A protein surface made largely of helices, with leucine, methionine and phenylalanine lying beside asparagine and arginine, poses a chemical problem: a partner must cover nonpolar side chains without stranding their polar neighbors. Here that surface belongs to the archaeal DNA/RNA-binding protein Alba, and the binder is a 114-residue nanobody.

Target sequence: MSAQPSSIYIGKKPLLNYVLAAMINFNSGVDTVILKARGNMIGKAVDVARMVIERMLNTVKIEDIKIDSEFIEQEGGGKRRVSTIEITLKHELA

Starting nanobody: QVQLVETGGGLVQPGGSLRLSCTASGFSSYYPLGTWYRQAPGKQRELVAVILALFGYTNYTDSVRGRFTISRDNTKNMVYLQMNSLKPEDTAVYYCNVFRTGSWGQGTQVTVSS

Modelled complex:
């Protein structure tokens, strides 16, 4: 169970809620946080990553960005394909 | 070396109030996150309250929401926890942390009993 990265799924809560979640994870000693988002939340995930790095903790770097797609269910039934992103943030240890 | 000093604990009756203070010394860097944790005997340390330094954005564990208030004095580099309407289940050693200091202070004991 050790050394697993923490994932944060970006949704409709205020931007700072996700920034706080990332900072709590880094504060607990986790070195890797993955921001996950899809569709119209992808830009928000990028904003969270940039705010963490630029305003909160400049020892955090973007280690990887994975872009993919998945199917989600639409309102009223049916499925559609949406873009996804996983932004891996790494806290560099001394 | 960063040293954390928690003060303000004590013995109070249910419904009472206490104000905890956290001083970090030996470290002049910016503190992006202020936190308070607590640990009751035989239990794991749990996060109680957090504050983002630059924005004043706060959050709390559900059991203390509405009763505890975390705050920060940027001019004195201090973090506070105002605890109101204290209950016996709030009895614990309270620890502050300001970011990944590598160690914990001694904490401050809060005891709520009649």
């Amino acid at each position: 169970m050790s050394a697993q990265p923490s994932s944060i799924y970006i949704g409709k809560k205020p931007l700072l809620n996700y920034v706080l979640a990332a900072m709590i994870n880094f504060n607990s000693g986790v070195d890797t946080v993955i921001l996950k988002a899809r569709g119209n939340m992808i830009g928000k995930a990028v904003d969270v990553a940039r705010m963490v790095i630029e305003r909160m903790l400049n020892t955090v770097k973007i280690e990887d960005i994975k872009i993919d797609s998945e199917f989600i269910e639409q309102e009223g039934g049916g499925k559609r394909r949406v873009s996804t992103i996983e932004i891996t943030l790494k806290h560099e240890l001394a | 070396q960063v040293q954390l000093v928690e003060t303000g604990g004590g013995l109070v009756q249910p419904g009472g109030s206490l104000r905890l203070s956290c001083t970090a010394s030996g470290f002049s860097s910016y503190y992006p996150l202020g936190t308070w944790y607590r640990q009751a005997p035989g239990k794991q340390r749990e996060l109680v309250a957090v504050i983002l330094a630059l924005f004043g954005y706060t959050n709390y564990t559900d059991s203390v929401r509405g009763r505890f208030t975390i705050s920060r004095d940027n001019t004195k580099n201090m973090v506070y926890l105002q605890m109101n309407s204290l209950k016996p289940e709030d009895t614990a050693v309270y620890y502050c942390n300001v970011f990944r200091t590598g160690s914990w202070g001694q904490g401050t004991q809060v005891t709520v009993s009649s």

Numbering runs sequentially along each chain and follows no antibody scheme. All structures and effects are computed, and none has been confirmed by experiment. Mutations are always in the binder, and each design is compared with the baseline, the best design so far.

With N59I+R100K, predicted affinity decreases sharply. In the baseline, CDR3 residue R100 hydrogen-bonds to the backbone of target F26 and V30 and forms a salt bridge with target D31, while N59 only grazes the target. Lysine keeps the charge but offers fewer hydrogen-bonding options. The mutant has no reliable pose, so the cause stays open.

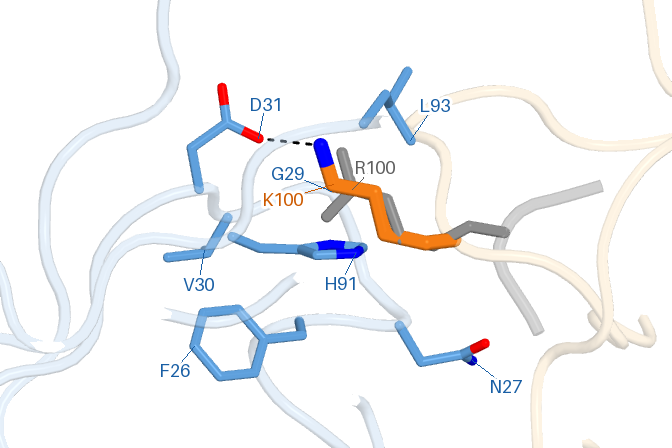
R100K near target F26, V30 and D31, with the old side chain gray, the new one orange and target residues blue. Dashes in these pictures mark polar contacts in a single prediction; the discussion ignores those that don't recur across predictions.

Y57V+R100L is predicted to bind better and becomes the baseline. In CDR2, V57 keeps tyrosine's contacts with target L16 and L20 but leaves target N17. L100 gives up arginine's polar network, retaining packing and a backbone hydrogen bond with target N27, while binder F99 gains target H91. The salt bridge appears dispensable, although neither mutation can claim the gain alone.

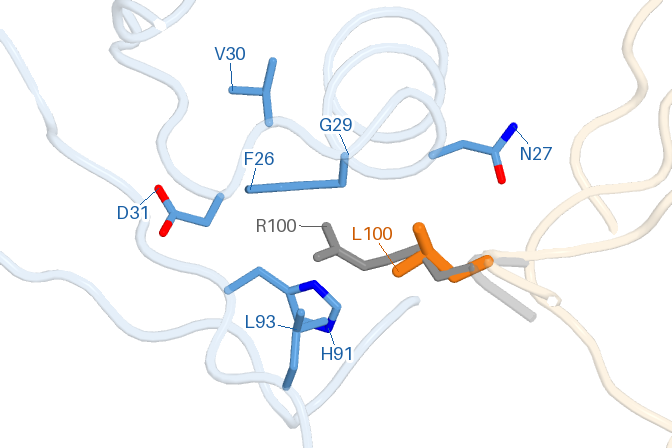
R100L with target F26, N27, D31 and H91.

Y30R+P32W is expected to reduce affinity greatly. In CDR1, Y30 loses its hydrogen bond to the backbone of target R55, and position 32 loses target M23. Neither replacement holds a steady contact, and binder F99 leaves target F26 and N27, suggesting that the disturbance spreads.

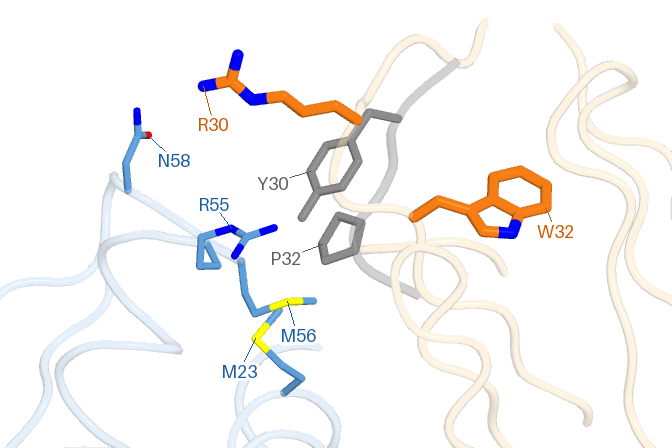
Y30R+P32W with target M23, R55 and M56.

For Y30H, the predicted effect is positive, and it is carried forward. Histidine makes no steady target contact, so the bond to target R55 goes. In CDR2, L54 eases away from that arginine while F55 gains target M56. The benefit may come indirectly, through how the neighboring loop settles.

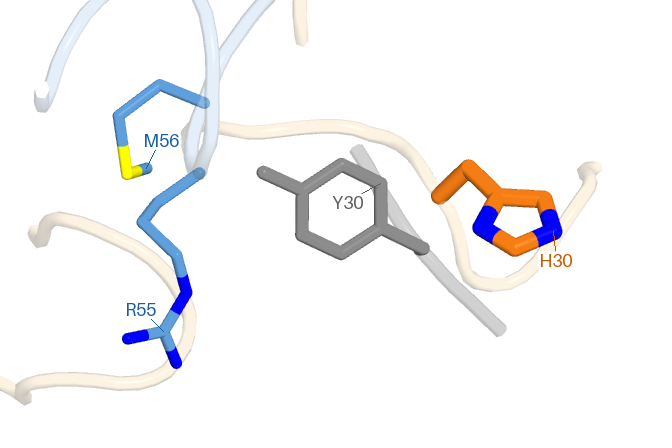
Y30H with target R55 and M56.

S28L is predicted to bind much worse. Neither serine nor leucine at this CDR1 position touches the target steadily. Binder F99 loses target H91, but the contacts offer little explanation for so large an effect.

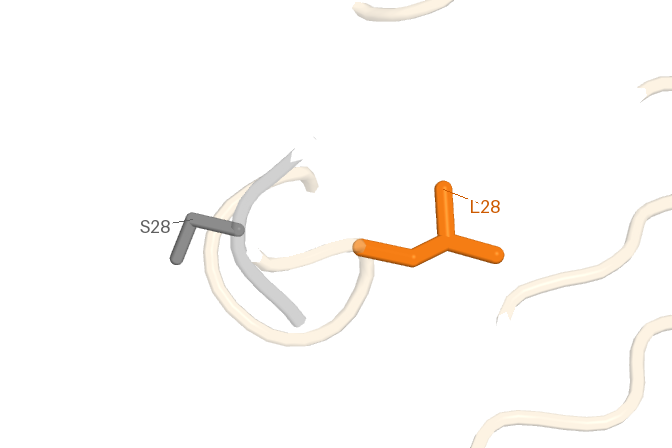
S28L, with no target residue close enough to be drawn.

Predicted affinity also falls steeply with T35S. Both side chains only brush target N27, yet framework residue Y37 loses its hydrogen bond to that asparagine, and binder F99 cedes target H91 to L100. Threonine's methyl group may help hold the surrounding side chains in place.

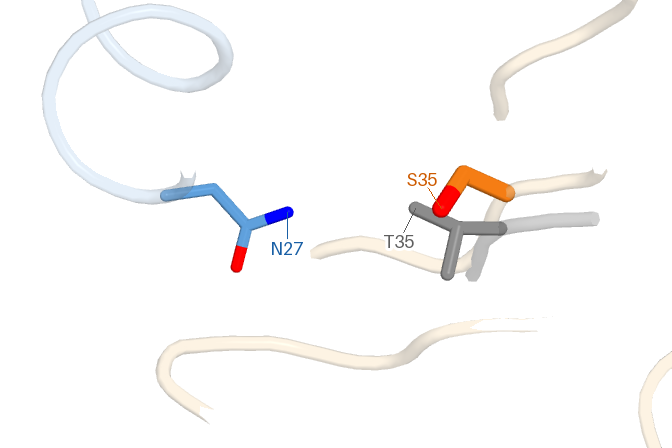
T35S beside target N27.

L33M+F55V is expected to reduce affinity. M33 keeps leucine's contacts with target M23 and N27 and adds target I24. However, where F55 spans target L16, M51, R55 and M56, valine reaches only the last, and the Y37 hydrogen bond disappears. Lost nonpolar coverage is a plausible cause, though the two mutations are not separated.

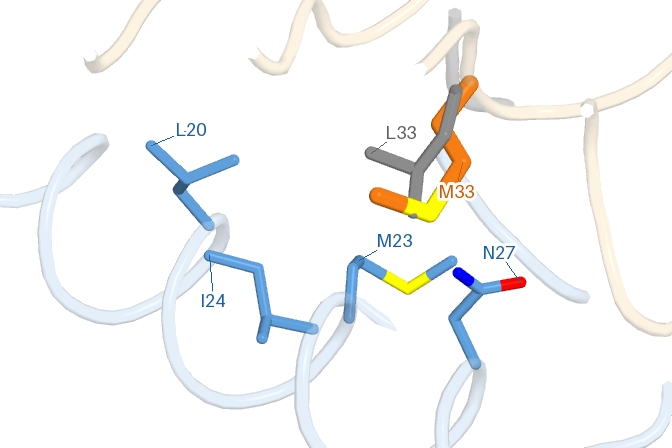
L33M with target L20, M23, I24 and N27.

The predicted effect of P32M is strongly negative. Proline rests against target M23 and M56, whereas methionine finds no steady partner. Binder F55 also loses target M51, and F99 loses target H91. Being nonpolar is apparently insufficient here: proline's compact ring and restricted backbone probably shape CDR1 to fit.

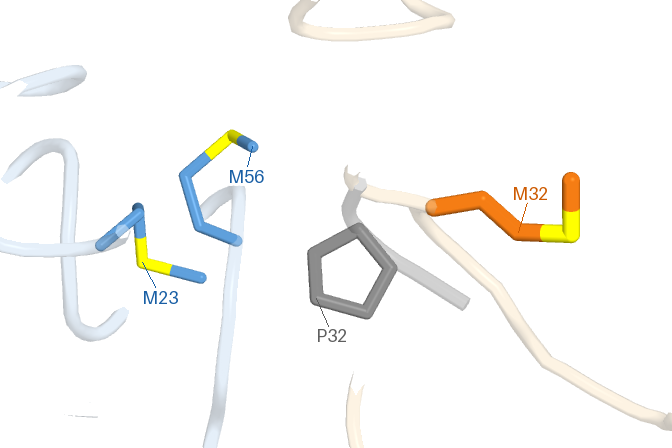
P32M with target M23 and M56.

L100S brings a large decrease in predicted affinity. Leucine packs against target N27 and bonds to it through the backbone, but serine hardly reaches it, and binder Y37 loses its bond too. Serine has the same backbone groups, so leucine's bulk probably helps position them.

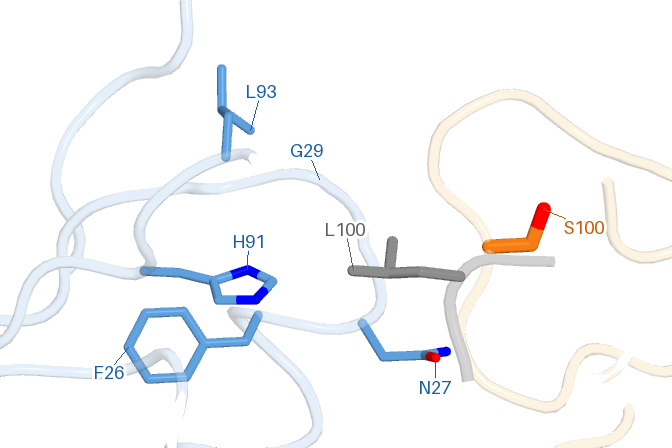
L100S with target F26, N27 and H91.

L54E+V57P is predicted to bind far worse. In the baseline, L54 skims target R55 and V57 contacts target L16. Glutamate could in principle pair with the arginine, while proline removes a backbone hydrogen-bond donor and may distort CDR2. No dependable pose emerges to test either idea.

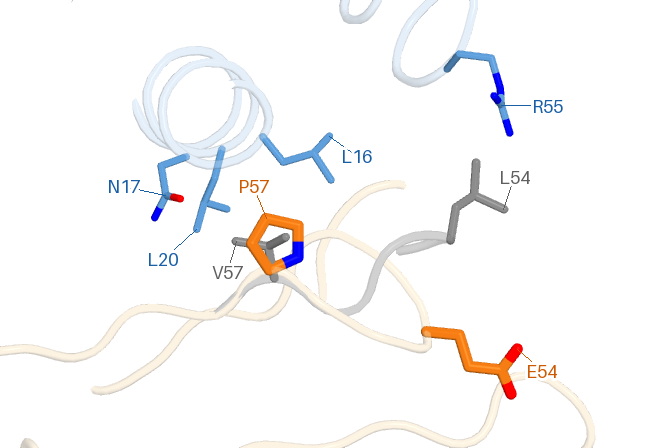
L54E+V57P laid onto the baseline pose, with target L16, N17, L20 and R55.

With L52I+L100F, the predicted effect is again strongly negative. Baseline L52 lies against target L20, M23 and M56, and L100 against target N27. Isoleucine branches closer to the backbone and phenylalanine is bulkier, so either might fit poorly despite staying nonpolar. The mutant's placement is too uncertain to say which.

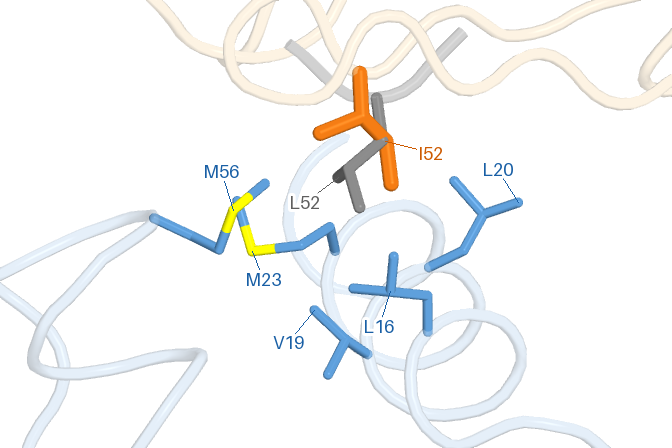
L52I with target L16, V19, L20, M23 and M56.

H30S+G102K leaves predicted affinity essentially unchanged, and the baseline stays. Neither position has a steady target contact before or after. This suggests that histidine itself is not required at position 30, and that the earlier gain may owe more to removing tyrosine.

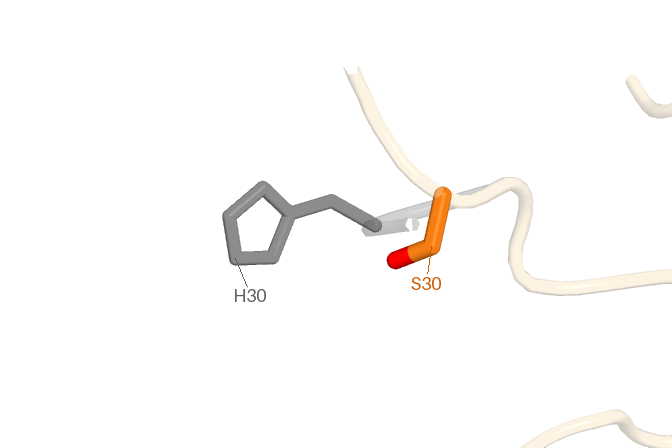
H30S, with no target residue near enough to be drawn.

L54Q+F99Y is expected to reduce affinity severely. Position 54 remains marginal beside target R55. F99, however, contacts target M23, F26, N27, L57 and H91, whereas tyrosine only skirts the asparagine. Binder P32 and L52 also lose target M23, and L100 loses its backbone bond. The added hydroxyl may be hard to bury here, though glutamine could contribute.

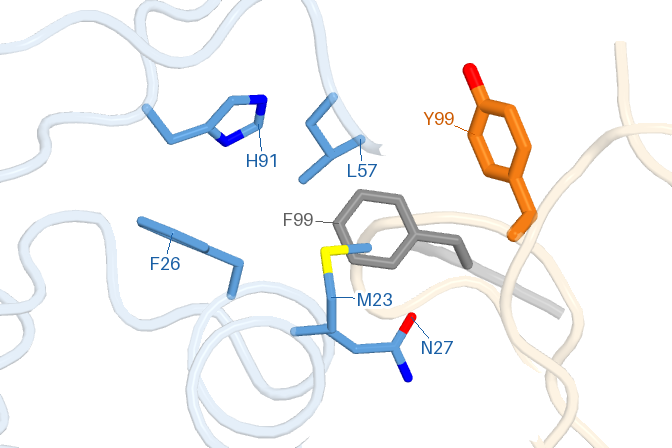
F99Y with target M23, F26, N27, L57 and H91.

S28L+A53T is predicted to bind better, and both mutations enter the baseline. Neither new residue contacts the target steadily, but binder L54 now packs against target M56. Since S28L alone has a strongly negative predicted effect on the same background, T53 appears to make the difference, perhaps by adjusting CDR2. Whether it helps without L28 is untested.

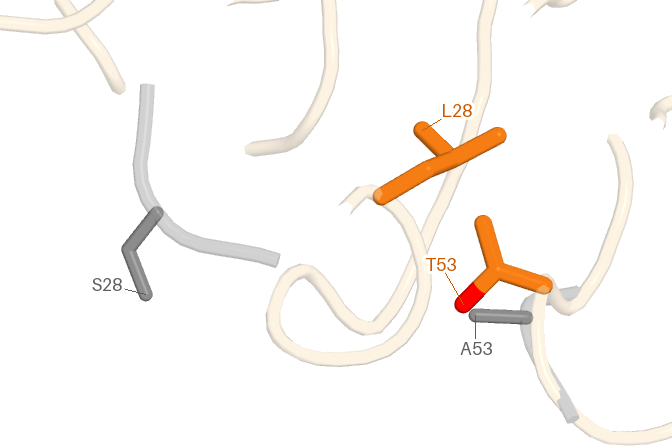
S28L+A53T, with no target residue close enough to be drawn.

Predicted affinity decreases greatly with V57L+N59W. Leucine extends valine's contact with target L16 to target N17 and L20, and tryptophan packs against target L20 and I24, where asparagine makes only a glancing contact. Meanwhile, binder L54 loses target M56. The larger side chains may shift CDR2, and touching more of the target does not guarantee a better fit.

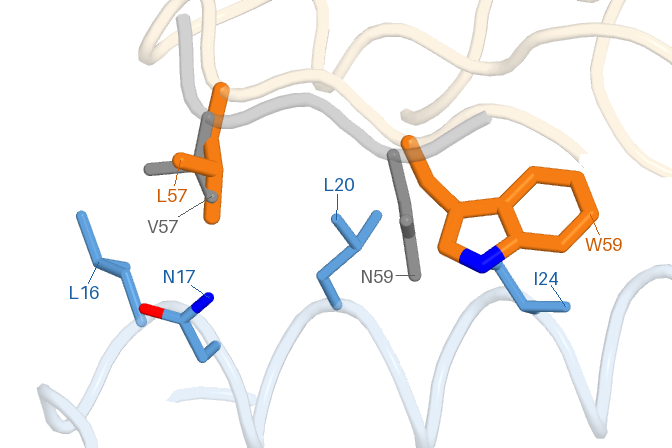
V57L+N59W with target L16, N17, L20 and I24.

L52P+F99E is predicted to bind much worse. It replaces two residues that flank target M23, and no trustworthy pose results. Proline may disrupt the CDR2 backbone, while glutamate would be costly to bury among the largely nonpolar neighbors of F99.

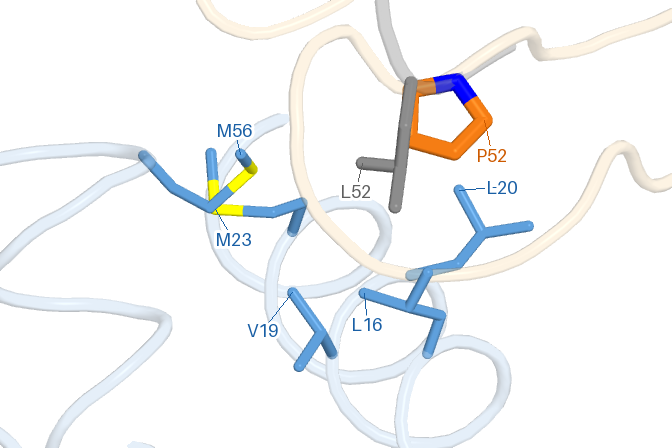
L52P laid onto the baseline pose, with target L20, M23 and M56.

For P32S+F99Q, the predicted effect is large and negative. S32 gains a hydrogen bond to the backbone of target M56 but loses target M23. Q99 keeps none of phenylalanine's steady contacts, and L100 loses its backbone bond to target N27. A new polar bond seems a poor trade for this much packing.

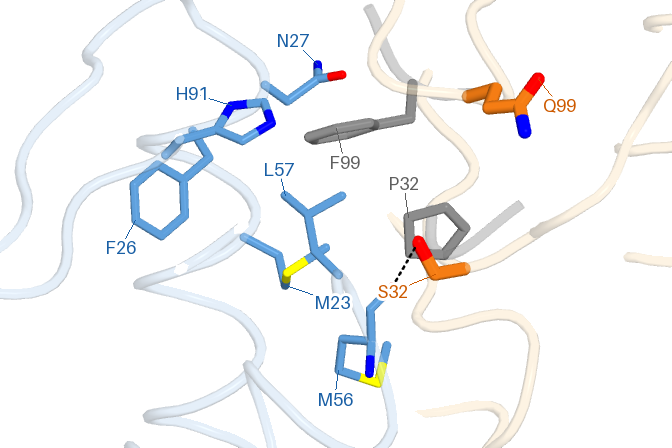
P32S+F99Q with target M23, F26, N27, M56, L57 and H91.

L33Q+L54W is expected to cut affinity sharply. Baseline L33 covers target M23 and N27, and L54 touches target M56. Glutamine brings an amide to a partly nonpolar spot and tryptophan needs more room, but without a credible pose these remain conjectures.

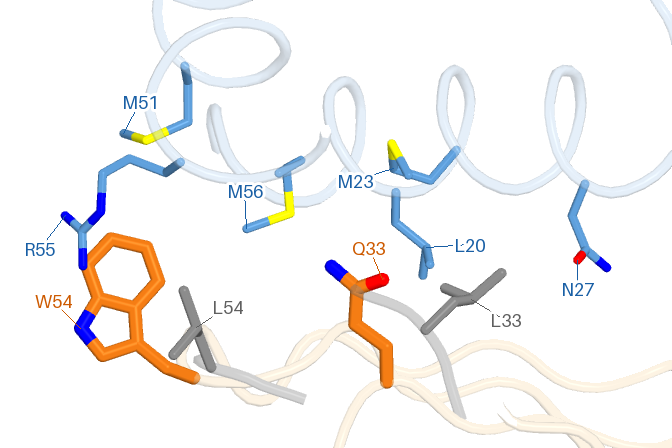
L33Q+L54W laid onto the baseline pose, with target M23, N27, R55 and M56.

The best design overall carries S28L+Y30H+A53T+Y57V+R100L. It is predicted to bind far better than the starting nanobody, with moderate confidence in the modelled interface.

Final nanobody: QVQLVETGGGLVQPGGSLRLSCTASGFLSHYPLGTWYRQAPGKQRELVAVILTLFGVTNYTDSVRGRFTISRDNTKNMVYLQMNSLKPEDTAVYYCNVFLTGSWGQGTQVTVSS

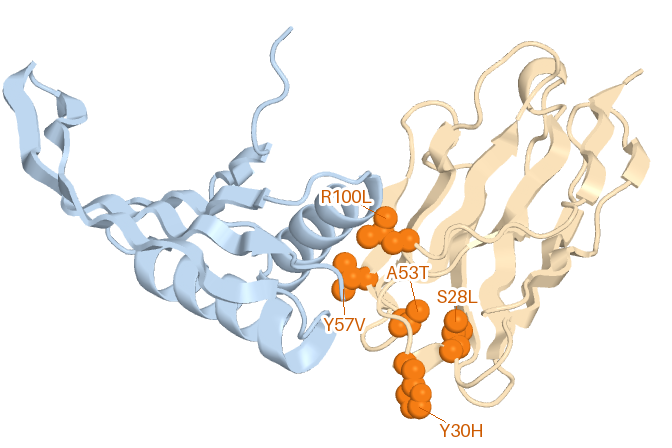
The final complex, with the target pale blue, the binder pale orange and side chains that differ from the start as orange spheres.

The predictions favor a closely fitted nonpolar surface centered on target M23 and M56. Binder P32, L33, L52 and F99 surround target M23, with the best support for a compact proline at 32 and a phenylalanine at 99 that also reaches target F26, L57 and H91. In CDR2, nonpolar V50, L54, F55 and V57 extend the cover across target L16, L20, I24, M51 and M56, with an aromatic ring at 55 and a small side chain at 57. The polar anchor is target N27, held by binder Y37 and the backbone of L100, apparently with help from leucine's bulk and from T35.

The predictions argue against serine at 35 or 100 and methionine at 32. Less certainly, because the mutations come in pairs, they disfavor polar or charged groups at 33 and 99, proline at 52 or 57, and added bulk at 54, 57 and 59. Positions with little direct contact, such as 28, 30 and 53, also matter, and are best judged in combination with the rest of the binder.